A nanobody against methionine aminopeptidase, step by step

The target is methionine aminopeptidase from Saccharolobus solfataricus: MTEDELNKLLLAGKIAAKARDEVSLDVKASAKVLDICEEVESIIIENKAFPSFPCNISINSEAAHYSPTINDEKRIPEGAVVKLDLGAHIDGFISDTAITISLDSRYQRLLDASKTALEAAITNFKAGLSIGEIGRVIEKVIRAQGYKPIRNLGGHLIRRYELHAGVFIPNVYERGLGVIQSDSVYAIEPFATDGGGEVVEGKSITIYSLKNPNIKGLSSRENELIDFIYTRFNYLPFSERWLKEFSTNVDELRNNIKNLVKKGALRGYPILIEIKKGVVSQFEHTVIVKGDSIIVSTKSL

The starting binder is this nanobody: QVQLVESGGGVVQPGRSLRLSCAASGFTFSYYDMGWYRQAPGKQRELVASISSSGYSTNYADSVKGRFTISRDNSKNTMYLQMNSLKPEDTAVYYCAAGRYYEWGLSYDYWGQGTQVTVSS

Modelled complex:
């Protein structure tokens, strides 16, 4: 890892943390989810970075993968538990961070479970440690509070232009996952729930990424959309909200996206929902492992 | 060491049934979502069916809905695919796969070697 690469990672983290901390103050009952996520994304762009993925805003039993759609009318309910998940990149050097806000004080222990698990995981995080031991730390903290970790969702290795680079950071103890590497970047994201501790796919798809740009048999318009996506976002996730420059006809745009997913050119990311409809809390930081030390790139300023 | 071992493939006549099994070892089976994929000669590998880590939620390709049933037994670390009313179009190598959700989707990290299913008269 060069000094220039490290500086880009640190700056991307600082910008993501700024967006997270400023916009979390606007998470209130009746606020439009679209307004919240557009503000996150605007702060990132105004600070000369790009969103590394569409702002996620997941409510109650929704664990992940909802981003507002074009003209989205969804509002935050009274007493909601809201997960705000966002990231920034500079030249493909990525930050990824999340916070949970509860509008119902009865859920504070649930939030504390995932937040404290994140803090404990970071305290133990070092090169050469078994990855499964991070899962043990997270699991122990969450279960000690009377909650369940989500066992089939977790953190990940990050590389340049790769949000998900193949290494899983579990929320539960697991053997055989290898060791934490030096000169590496990881997202650590404990999920705690009062439900069953598992996510399943819901029906809503609001986030997409390029899967295969070389699919044959596409229309001229479909190929133009693929070229637009590749030029703007590479293989990083995107929202339909970021495609307005390509087409002002929302119904046509949505149909083109749907067809490209069906044909295998794009991947869709269905919303993830807690299996028992339990409430989910998430906290997430990006950590950089350098020598025998770690740097939390997304810590509060 | 992670292993996924498929069994139960073979040659059958159209309209008959087969049951595939996938025995798993080397990882905590109940933490993983599982899937059956198939690949016919000259074609891309495609998802046939998937099942959540608890077994509660299942998904099927349109071409097999109503004919195939995915299931799992977490006490035996085994996943199954019951294939009824087999057609020549079902001829393929069938692979089992195990995965989990990273923040950005289900990723199948572990794959079996495959078992051949041939449907011909």
């Amino acid at each position: 890892m060069t000094e220039d690469e490290l500086n880009k990672l640190l700056l991307a983290g600082k910008i993501a943390a700024k967006a997270r901390d400023e916009v979390s103050l606007d998470v209130k009952a009746s606020a439009k989810v679209l307004d919240i996520c557009e503000e996150v994304e605007s702060i990132i762009i105004e600070n000369k970075a790009f969103p590394s993925f569409p702002c996620n805003i997941s409510i109650n039993s929704e664990a992940a993968h909802y981003s507002p759609t074009i003209n989205d009318e969804k509002r935050i309910p009274e007493g909601a538990v809201v997960k705000l998940d966002l990231g920034a990149h500079i030249d493909g050097f990525i930050s990824d961070t999340a916070i949970t806000i509860s509008l119902d004080s009865r859920y504070q222990r649930l939030l504390d479970a995932s937040k404290t698990a994140l803090e404990a995981a970071i305290t133990n995080f070092k090169a050469g440690l078994s990855i499964g031991e991070i899962g043990r730390v997270i699991e122990k903290v969450i279960r000690a509070q009377g909650y369940k970790p989500i066992r089939n969702l977790g953190g990940h290795l990050i590389r340049r232009y790769e949000l998900h680079a193949g290494v899983f950071i579990p929320n539960v103890y697991e053997r055989g996952l290898g060791v934490i590497q030096s000169d590496s970047v990881y997202a650590i994201e404990p999920f705690a729930t009062d439900g069953g501790g598992e996510v399943v796919e819901g029906k809503s798809i609001t986030i997409y990424s390029l899967k295969n740009p070389n699919i044959k048999g596409l229309s001229s318009r479909e190929n133009e959309l693929i070229d637009f996506i590749y030029t703007r976002f590479n293989y990083l996730p995107f929202s339909e909200r970021w495609l307005k420059e390509f087409s002002t006809n929302v119904d046509e745009l949505r149909n083109n996206i749907k067809n490209l997913v069906k044909k295998g050119a794009l991947r869709g990311y269905p919303i993830l929902i807690e299996i028992k409809k339990g409430v989910v809390s998430q906290f997430e930081h990006t950590v950089i492992v350098k020598g025998d030390s770690i740097i939390v790139s997304t810590k509060s300023l | 060491q992670v292993q996924l071992v498929e069994s139960g493939g073979g040659v059958v006549q159209p309209g008959r049934s087969l049951r595939l099994s996938c025995a798993a070892s080397g990882f905590t089976f109940s933490y993983y979502d599982m899937g059956w994929y198939r690949q016919a000669p000259g074609k891309q590998r495609e998802l046939v069916a998937s099942i959540s880590s608890s077994g509660y939620s299942t998904n099927y390709a349109d071409s097999v809905k109503g004919r195939f049933t995915i299931s799992r037994d977490n006490s035996k670390n085994t996943m199954y695919l019951q294939m009824n009313s087999l057609k020549p179009e079902d001829t393929a190598v069938y692979y089992c796969a195990a995965g989990r959700y990273y923040e950005w989707g289900l990723s199948y990290d572990y794959w079996g070697q495959g078992t051949q299913v041939t449907v011909s008269s």

The site includes an acidic pocket formed by target Asp85, Asp96, Glu189 and Glu284. The binder's CDR3 loop places Glu103 there and Trp104 against a largely hydrophobic patch nearby, while CDR1 and CDR2 meet target Arg151, Glu174 and Glu198. Numbering runs sequentially along each chain, following no antibody scheme. Every structure and binding verdict here comes from computation rather than measurement.

We compare each step with the working design, the best so far, and all substitutions are in the binder.

Do p.Ser52Thr and p.Tyr56Gly, both in CDR2, undermine what the starting binder does well?

Prediction: No, they build on it slightly, and both are kept. Thr52 preserves serine's hydroxyl and its hydrogen bond to target Glu198. Gly56 gives up most of tyrosine's contact with target Ile275, and binder Ser57 leaves target Val200. These contacts do not explain the gain.

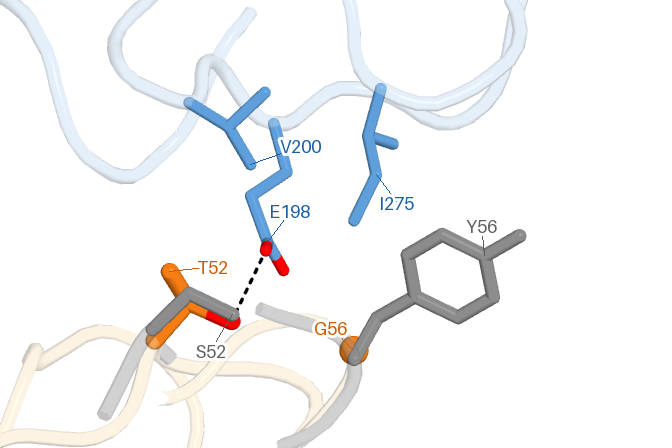
Substitutions p.Ser52Thr and p.Tyr56Gly, with old side chains gray, new ones orange, and target Glu198, Val200 and Ile275 blue. These views use one predicted model apiece and draw its polar contacts as dashes; only those that persist from model to model count as bonds in the text.

Would p.Arg100Gln with p.Tyr110Thr, in CDR3, make binding weaker or stronger?

Prediction: Much weaker, so neither stays. Arg100 has a salt bridge to target Glu174 that neutral glutamine cannot make, whereas Tyr110 only grazes the target. The lost charge is a plausible cause, but the variant cannot be placed reliably.

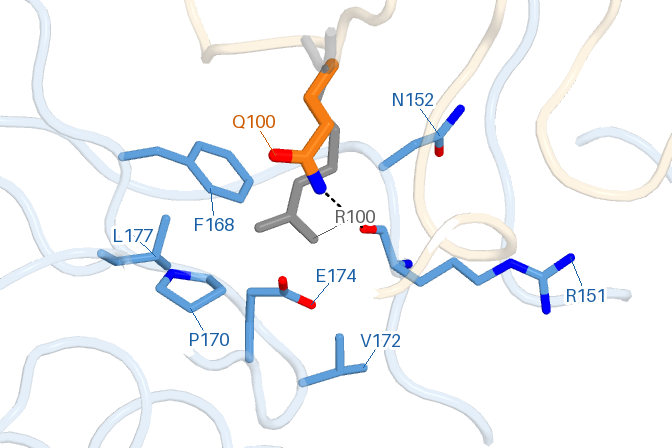
Substitution p.Arg100Gln beside target Asn152, Phe168 and Glu174.

Do p.Ser54Tyr in CDR2 and p.Gly105Trp in CDR3 strengthen binding?

Prediction: No, it weakens, and both are dropped. Ser54 hydrogen-bonds to target Glu198, and Gly105 brushes target His65 and Tyr269. Large rings may crowd either spot, though we have no dependable structure to check.

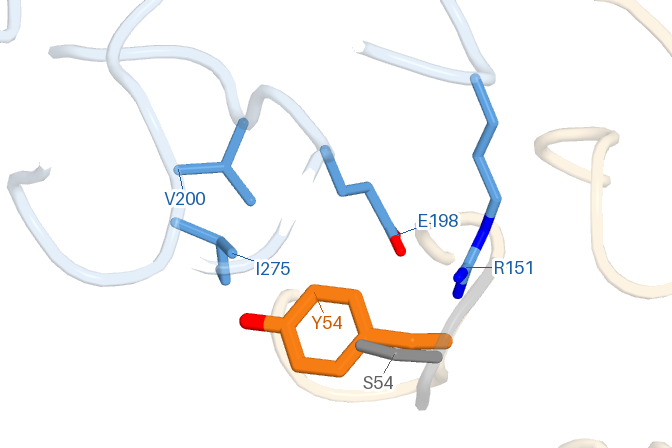
Substitution p.Ser54Tyr near target Arg151 and Glu198.

Does a variant with p.Thr52Ser and p.Tyr110Val outperform the working design?

Prediction: Yes, slightly, and we keep both. The restored Ser52 still bonds to target Glu198, Val110 loses tyrosine's faint contact, and binder Glu103 loses a hydrogen bond to target His156. Nothing here clearly accounts for the improvement.

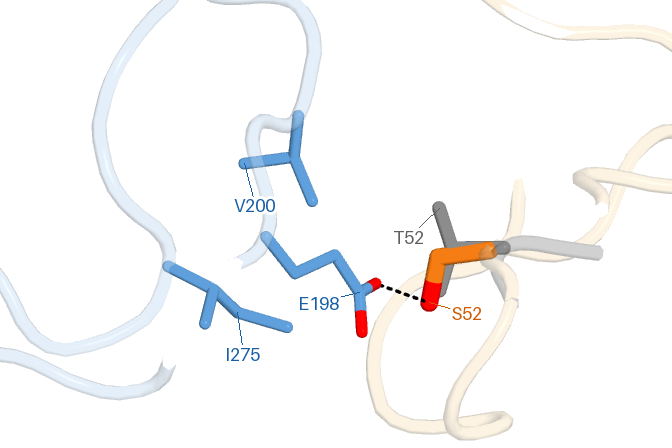
Substitution p.Thr52Ser with target Glu198, Val200 and Ile275.

Could p.Tyr31Phe in CDR1, with p.Val110Tyr, weaken the interaction?

Prediction: Unlikely; it should stay similar, and the working design stands. Either ring at 31 rests against target Arg151, Val172 and Glu174, suggesting that the hydroxyl is dispensable. Neither residue at 110 engages the target steadily.

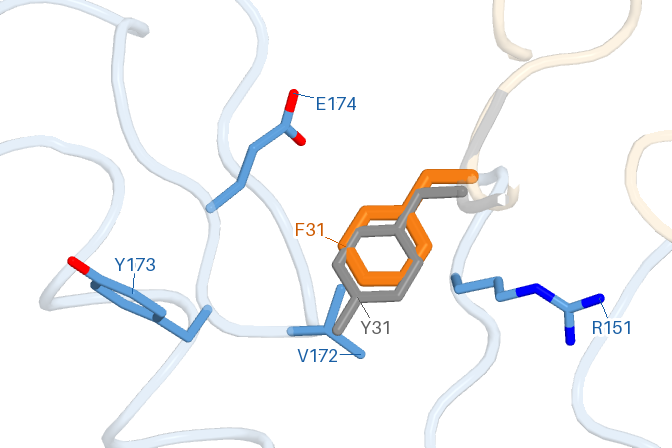
Substitution p.Tyr31Phe beside target Arg151, Val172 and Glu174.

Do the CDR3 substitutions p.Leu106Val and p.Val110Tyr undermine the working design?

Prediction: Yes, and both are discarded. Neither position holds the target before or after, and binder Glu103 even regains its bond to target His156. Valine might alter the loop's shape, but the contacts leave the loss unexplained.

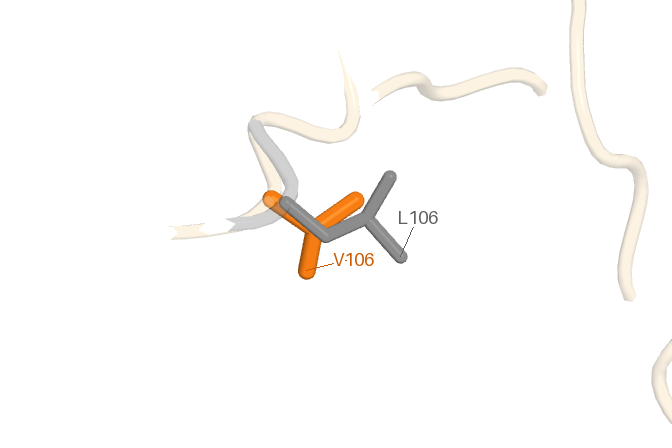
Substitution p.Leu106Val, with no target residue close enough to draw.

Would p.Ser30Asn in CDR1, with p.Val110Tyr, make binding weaker or stronger?

Prediction: Slightly stronger, and both carry forward. Position 30 bonds to target Arg151 through its backbone with either side chain. Tyr110 now skims target Leu177, and binder Asp33 is no longer close to target Glu198, which may ease repulsion.

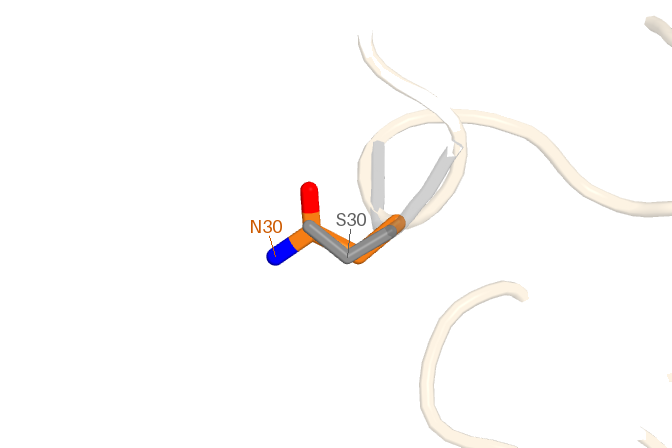
Substitution p.Ser30Asn, with no target residue in drawing range.

Do p.Arg100Phe and p.Glu103Arg strengthen binding?

Prediction: No, it gets weaker, and neither stays. Arg103 replaces like-charge encounters with salt bridges to target Asp85, Asp96 and Glu284. However, Phe100 keeps only arginine's packing, losing the bridge to target Glu174, and binder Tyr32 lets go of that glutamate too. A helpful substitution may be hidden by a harmful partner.

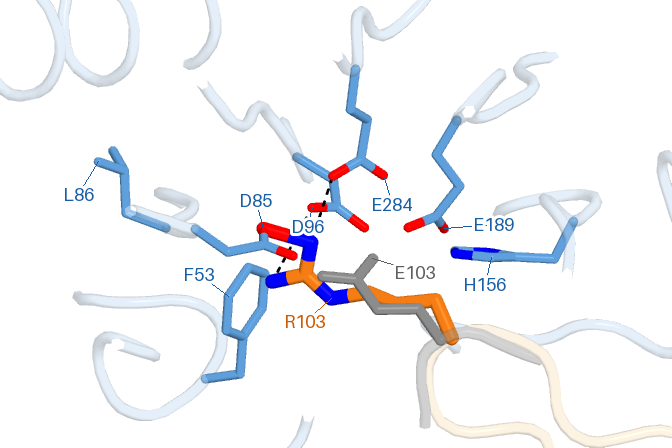
Substitution p.Glu103Arg among target Asp85, Asp96, Glu189 and Glu284.

Does a variant with p.Asn30Ser and, in CDR3, p.Ser107Gln outperform the working design?

Prediction: No, it probably underperforms and is set aside. Ser30 retains the backbone bond to target Arg151, and Gln107 reaches target His164 where serine has no lasting contact. Neither observation explains a decline.

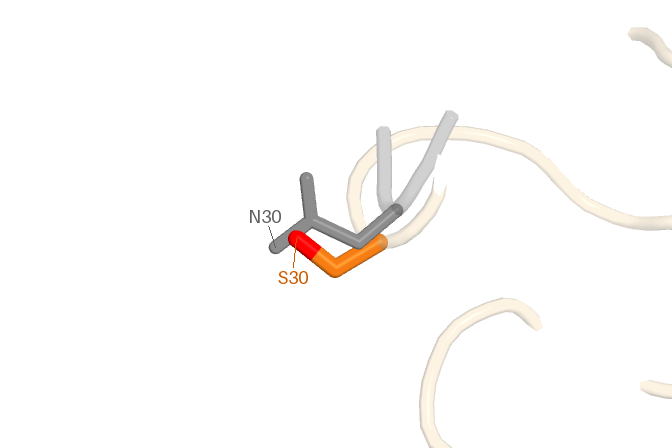
Substitution p.Asn30Ser, with no target residue near enough to show.

Could p.Asn30Ser and p.Asp33Asn, both in CDR1, weaken the interaction?

Prediction: Yes, probably, so we keep neither. Position 30 still bonds to target Arg151, and position 33 to target Asn152 despite losing its charge. The contacts offer no cause.

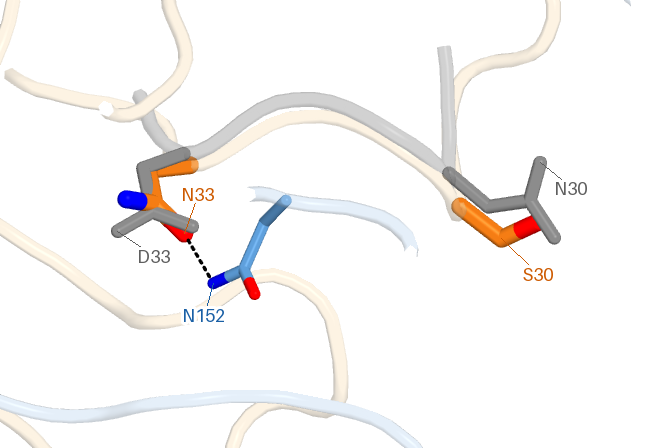
Substitutions p.Asp33Asn and p.Asn30Ser with target Asn152.

Does p.Asn30Ser with p.Asn59Tyr, in CDR2, undermine the working design?

Prediction: Yes, slightly, and both are dropped. The backbone bond at 30 persists, and neither residue at 59 settles against the target. Ser30 recurs in these recent setbacks, hinting at a small preference for asparagine, but it never changes alone.

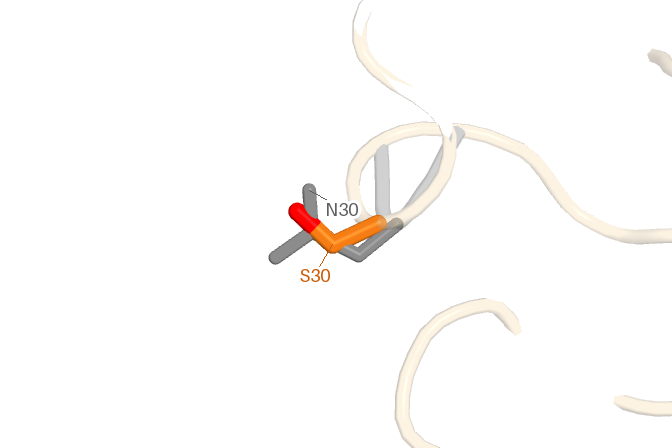
Substitution p.Asn30Ser, with no target residue close enough to appear.

Would p.Asn30Ser, p.Glu103Lys and p.Ser107Glu together make binding weaker or stronger?

Prediction: Stronger, and all three are adopted. Where glutamate faces like charges, Lys103 forms salt bridges with target Asp85, Asp96 and Glu284. Glu107 adds a bridge to target Arg267 and contact with target His164, while Ser30 keeps the backbone bond. Better charge matching is the likely reason, this time with binder Arg100 intact.

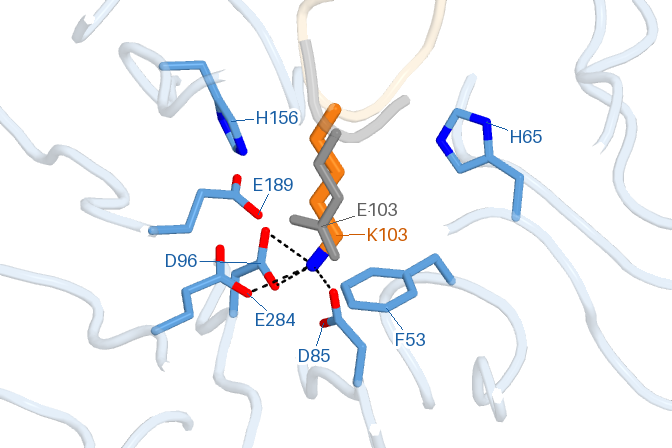
Substitution p.Glu103Lys among target Asp85, Asp96, Glu189 and Glu284.

Do p.Ser54Thr, p.Lys103Glu and p.Glu107Ser strengthen binding?

Prediction: No, it becomes far weaker, and none is kept. Thr54 preserves the hydrogen bonds to target Glu198, but the salt bridges from 103 and 107 vanish. Their loss, with negative charge back in the acidic pocket, probably does much of the damage.

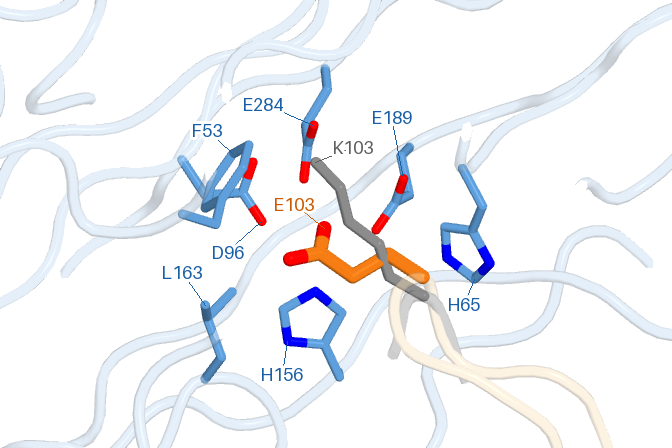
Substitution p.Lys103Glu near target Asp96, Glu189 and Glu284.

Does a variant with p.Lys103Glu, p.Leu106Pro and p.Glu107Ser outperform the working design?

Prediction: No, it underperforms and is discarded. The same salt bridges disappear, and Pro106 loses leucine's backbone hydrogen bond to target Arg267. Binder Tyr101 and Tyr102 also shed some packing. Again the result fits a need for complementary charge.

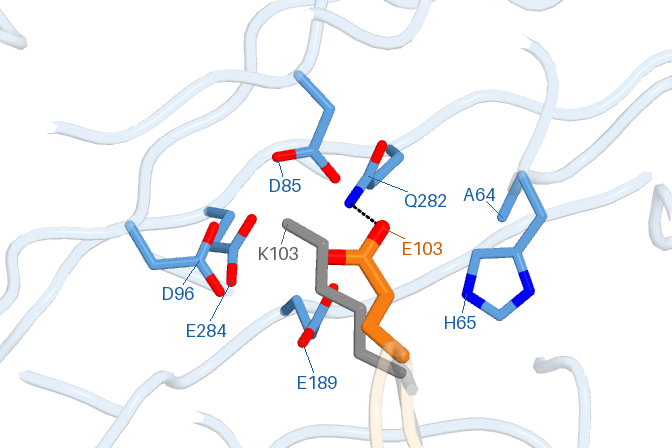
Substitution p.Lys103Glu with target His65, Asp85, Asp96 and Glu284.

Could p.Ser50Arg in CDR2, with p.Trp104Phe in CDR3, weaken the interaction?

Prediction: Unlikely; they should strengthen it, and both stay. Ser50 has no regular partner, whereas the longer, positive Arg50 pairs with target Glu201. Phe104 covers the same patch as tryptophan, including target Phe53, Leu163, Ile207 and Tyr269. The new salt bridge may explain the gain, though the smaller ring could contribute.

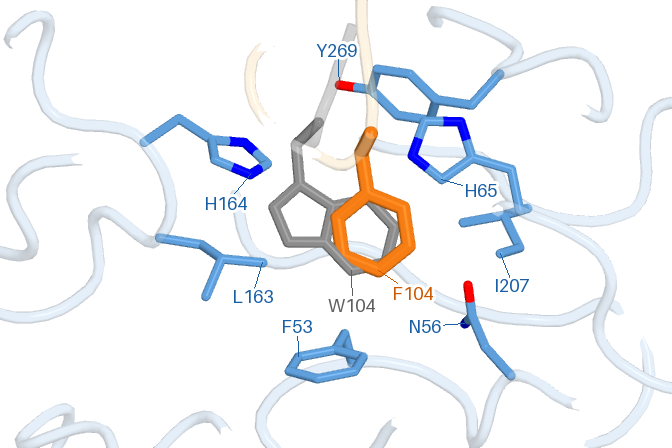
Substitution p.Trp104Phe against target Phe53, Leu163, Ile207 and Tyr269.

Do p.Lys103Tyr and p.Phe104Thr undermine the working design?

Prediction: Yes, severely, and both are rejected. Tyr103 lacks lysine's salt bridges and occupies part of phenylalanine's former patch, while Thr104 shifts toward target His164, Arg267 and Tyr269. New hydrogen bonds apparently cannot repay the loss of both the charge at 103 and the ring at 104.

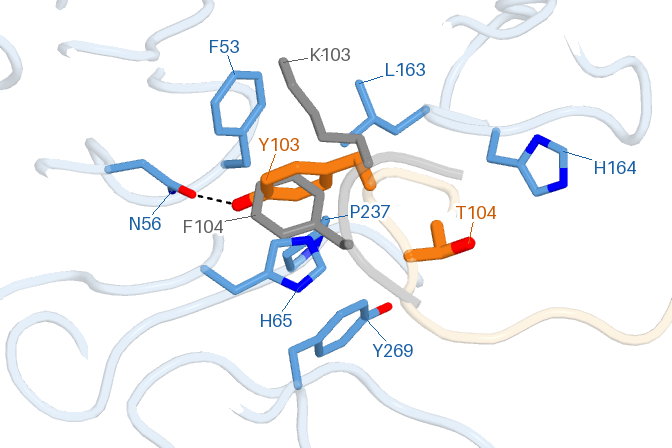
Substitutions p.Lys103Tyr and p.Phe104Thr with target Phe53, His65, His164 and Tyr269.

Would p.Ser53Gly in CDR2, with p.Glu107Tyr, make binding weaker or stronger?

Prediction: Stronger, and both are kept. Gly53 loses serine's side-chain bonds to target Arg151 and Glu198 but retains the backbone bond to the latter. Tyr107 trades the bridge to target Arg267 for contact with target His164, and binder Tyr102 now meets target His156. Aromatic packing may outweigh the lost polar contacts, which include backbone bonds from binder Ser30 and Lys103.

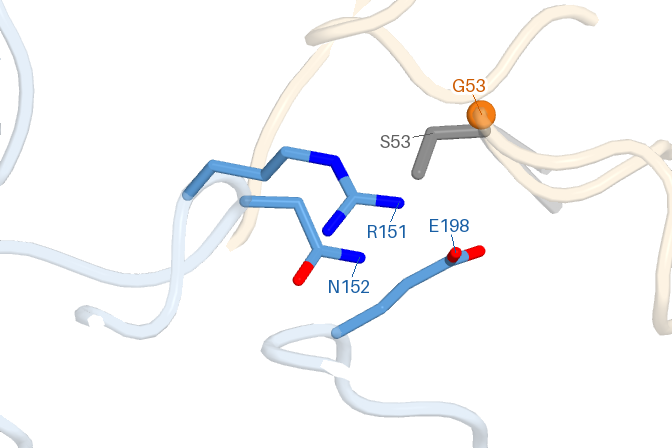
Substitution p.Ser53Gly beside target Arg151, Asn152 and Glu198.

This gives the best design overall, predicted to bind far better than the start. It carries p.Ser50Arg, p.Ser53Gly, p.Tyr56Gly, p.Glu103Lys, p.Trp104Phe and p.Ser107Tyr.

Its sequence is: QVQLVESGGGVVQPGRSLRLSCAASGFTFSYYDMGWYRQAPGKQRELVARISGSGGSTNYADSVKGRFTISRDNSKNTMYLQMNSLKPEDTAVYYCAAGRYYKFGLYYDYWGQGTQVTVSS

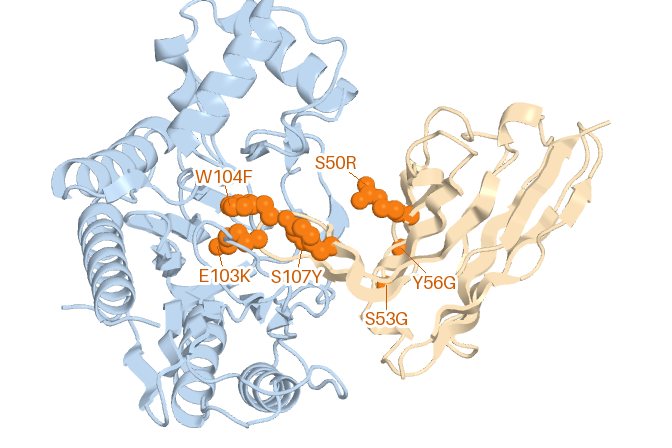
The final complex, with the target pale blue, the binder pale orange and side chains that differ from the start as orange spheres.

What, then, does this target want? Because the substitutions come in groups, individual credit remains an inference. The predictions favor a CDR3 with lysine at 103 for the acidic pocket, an aromatic ring at 104 for the hydrophobic patch, and arginine at 100 for target Glu174. Binder Tyr101 and Tyr102, never varied, supply further packing, and tyrosine at 107 appears to suit target His164.

Elsewhere, the predictions favor arginine at binder position 50 facing target Glu201 and small residues at 52 to 54 around target Glu198, with either tyrosine or phenylalanine at 31. They argue against an acid at 103, removing the charge at 100, stripping charge and ring together from 103 and 104, and placing bulky rings at both 54 and 105.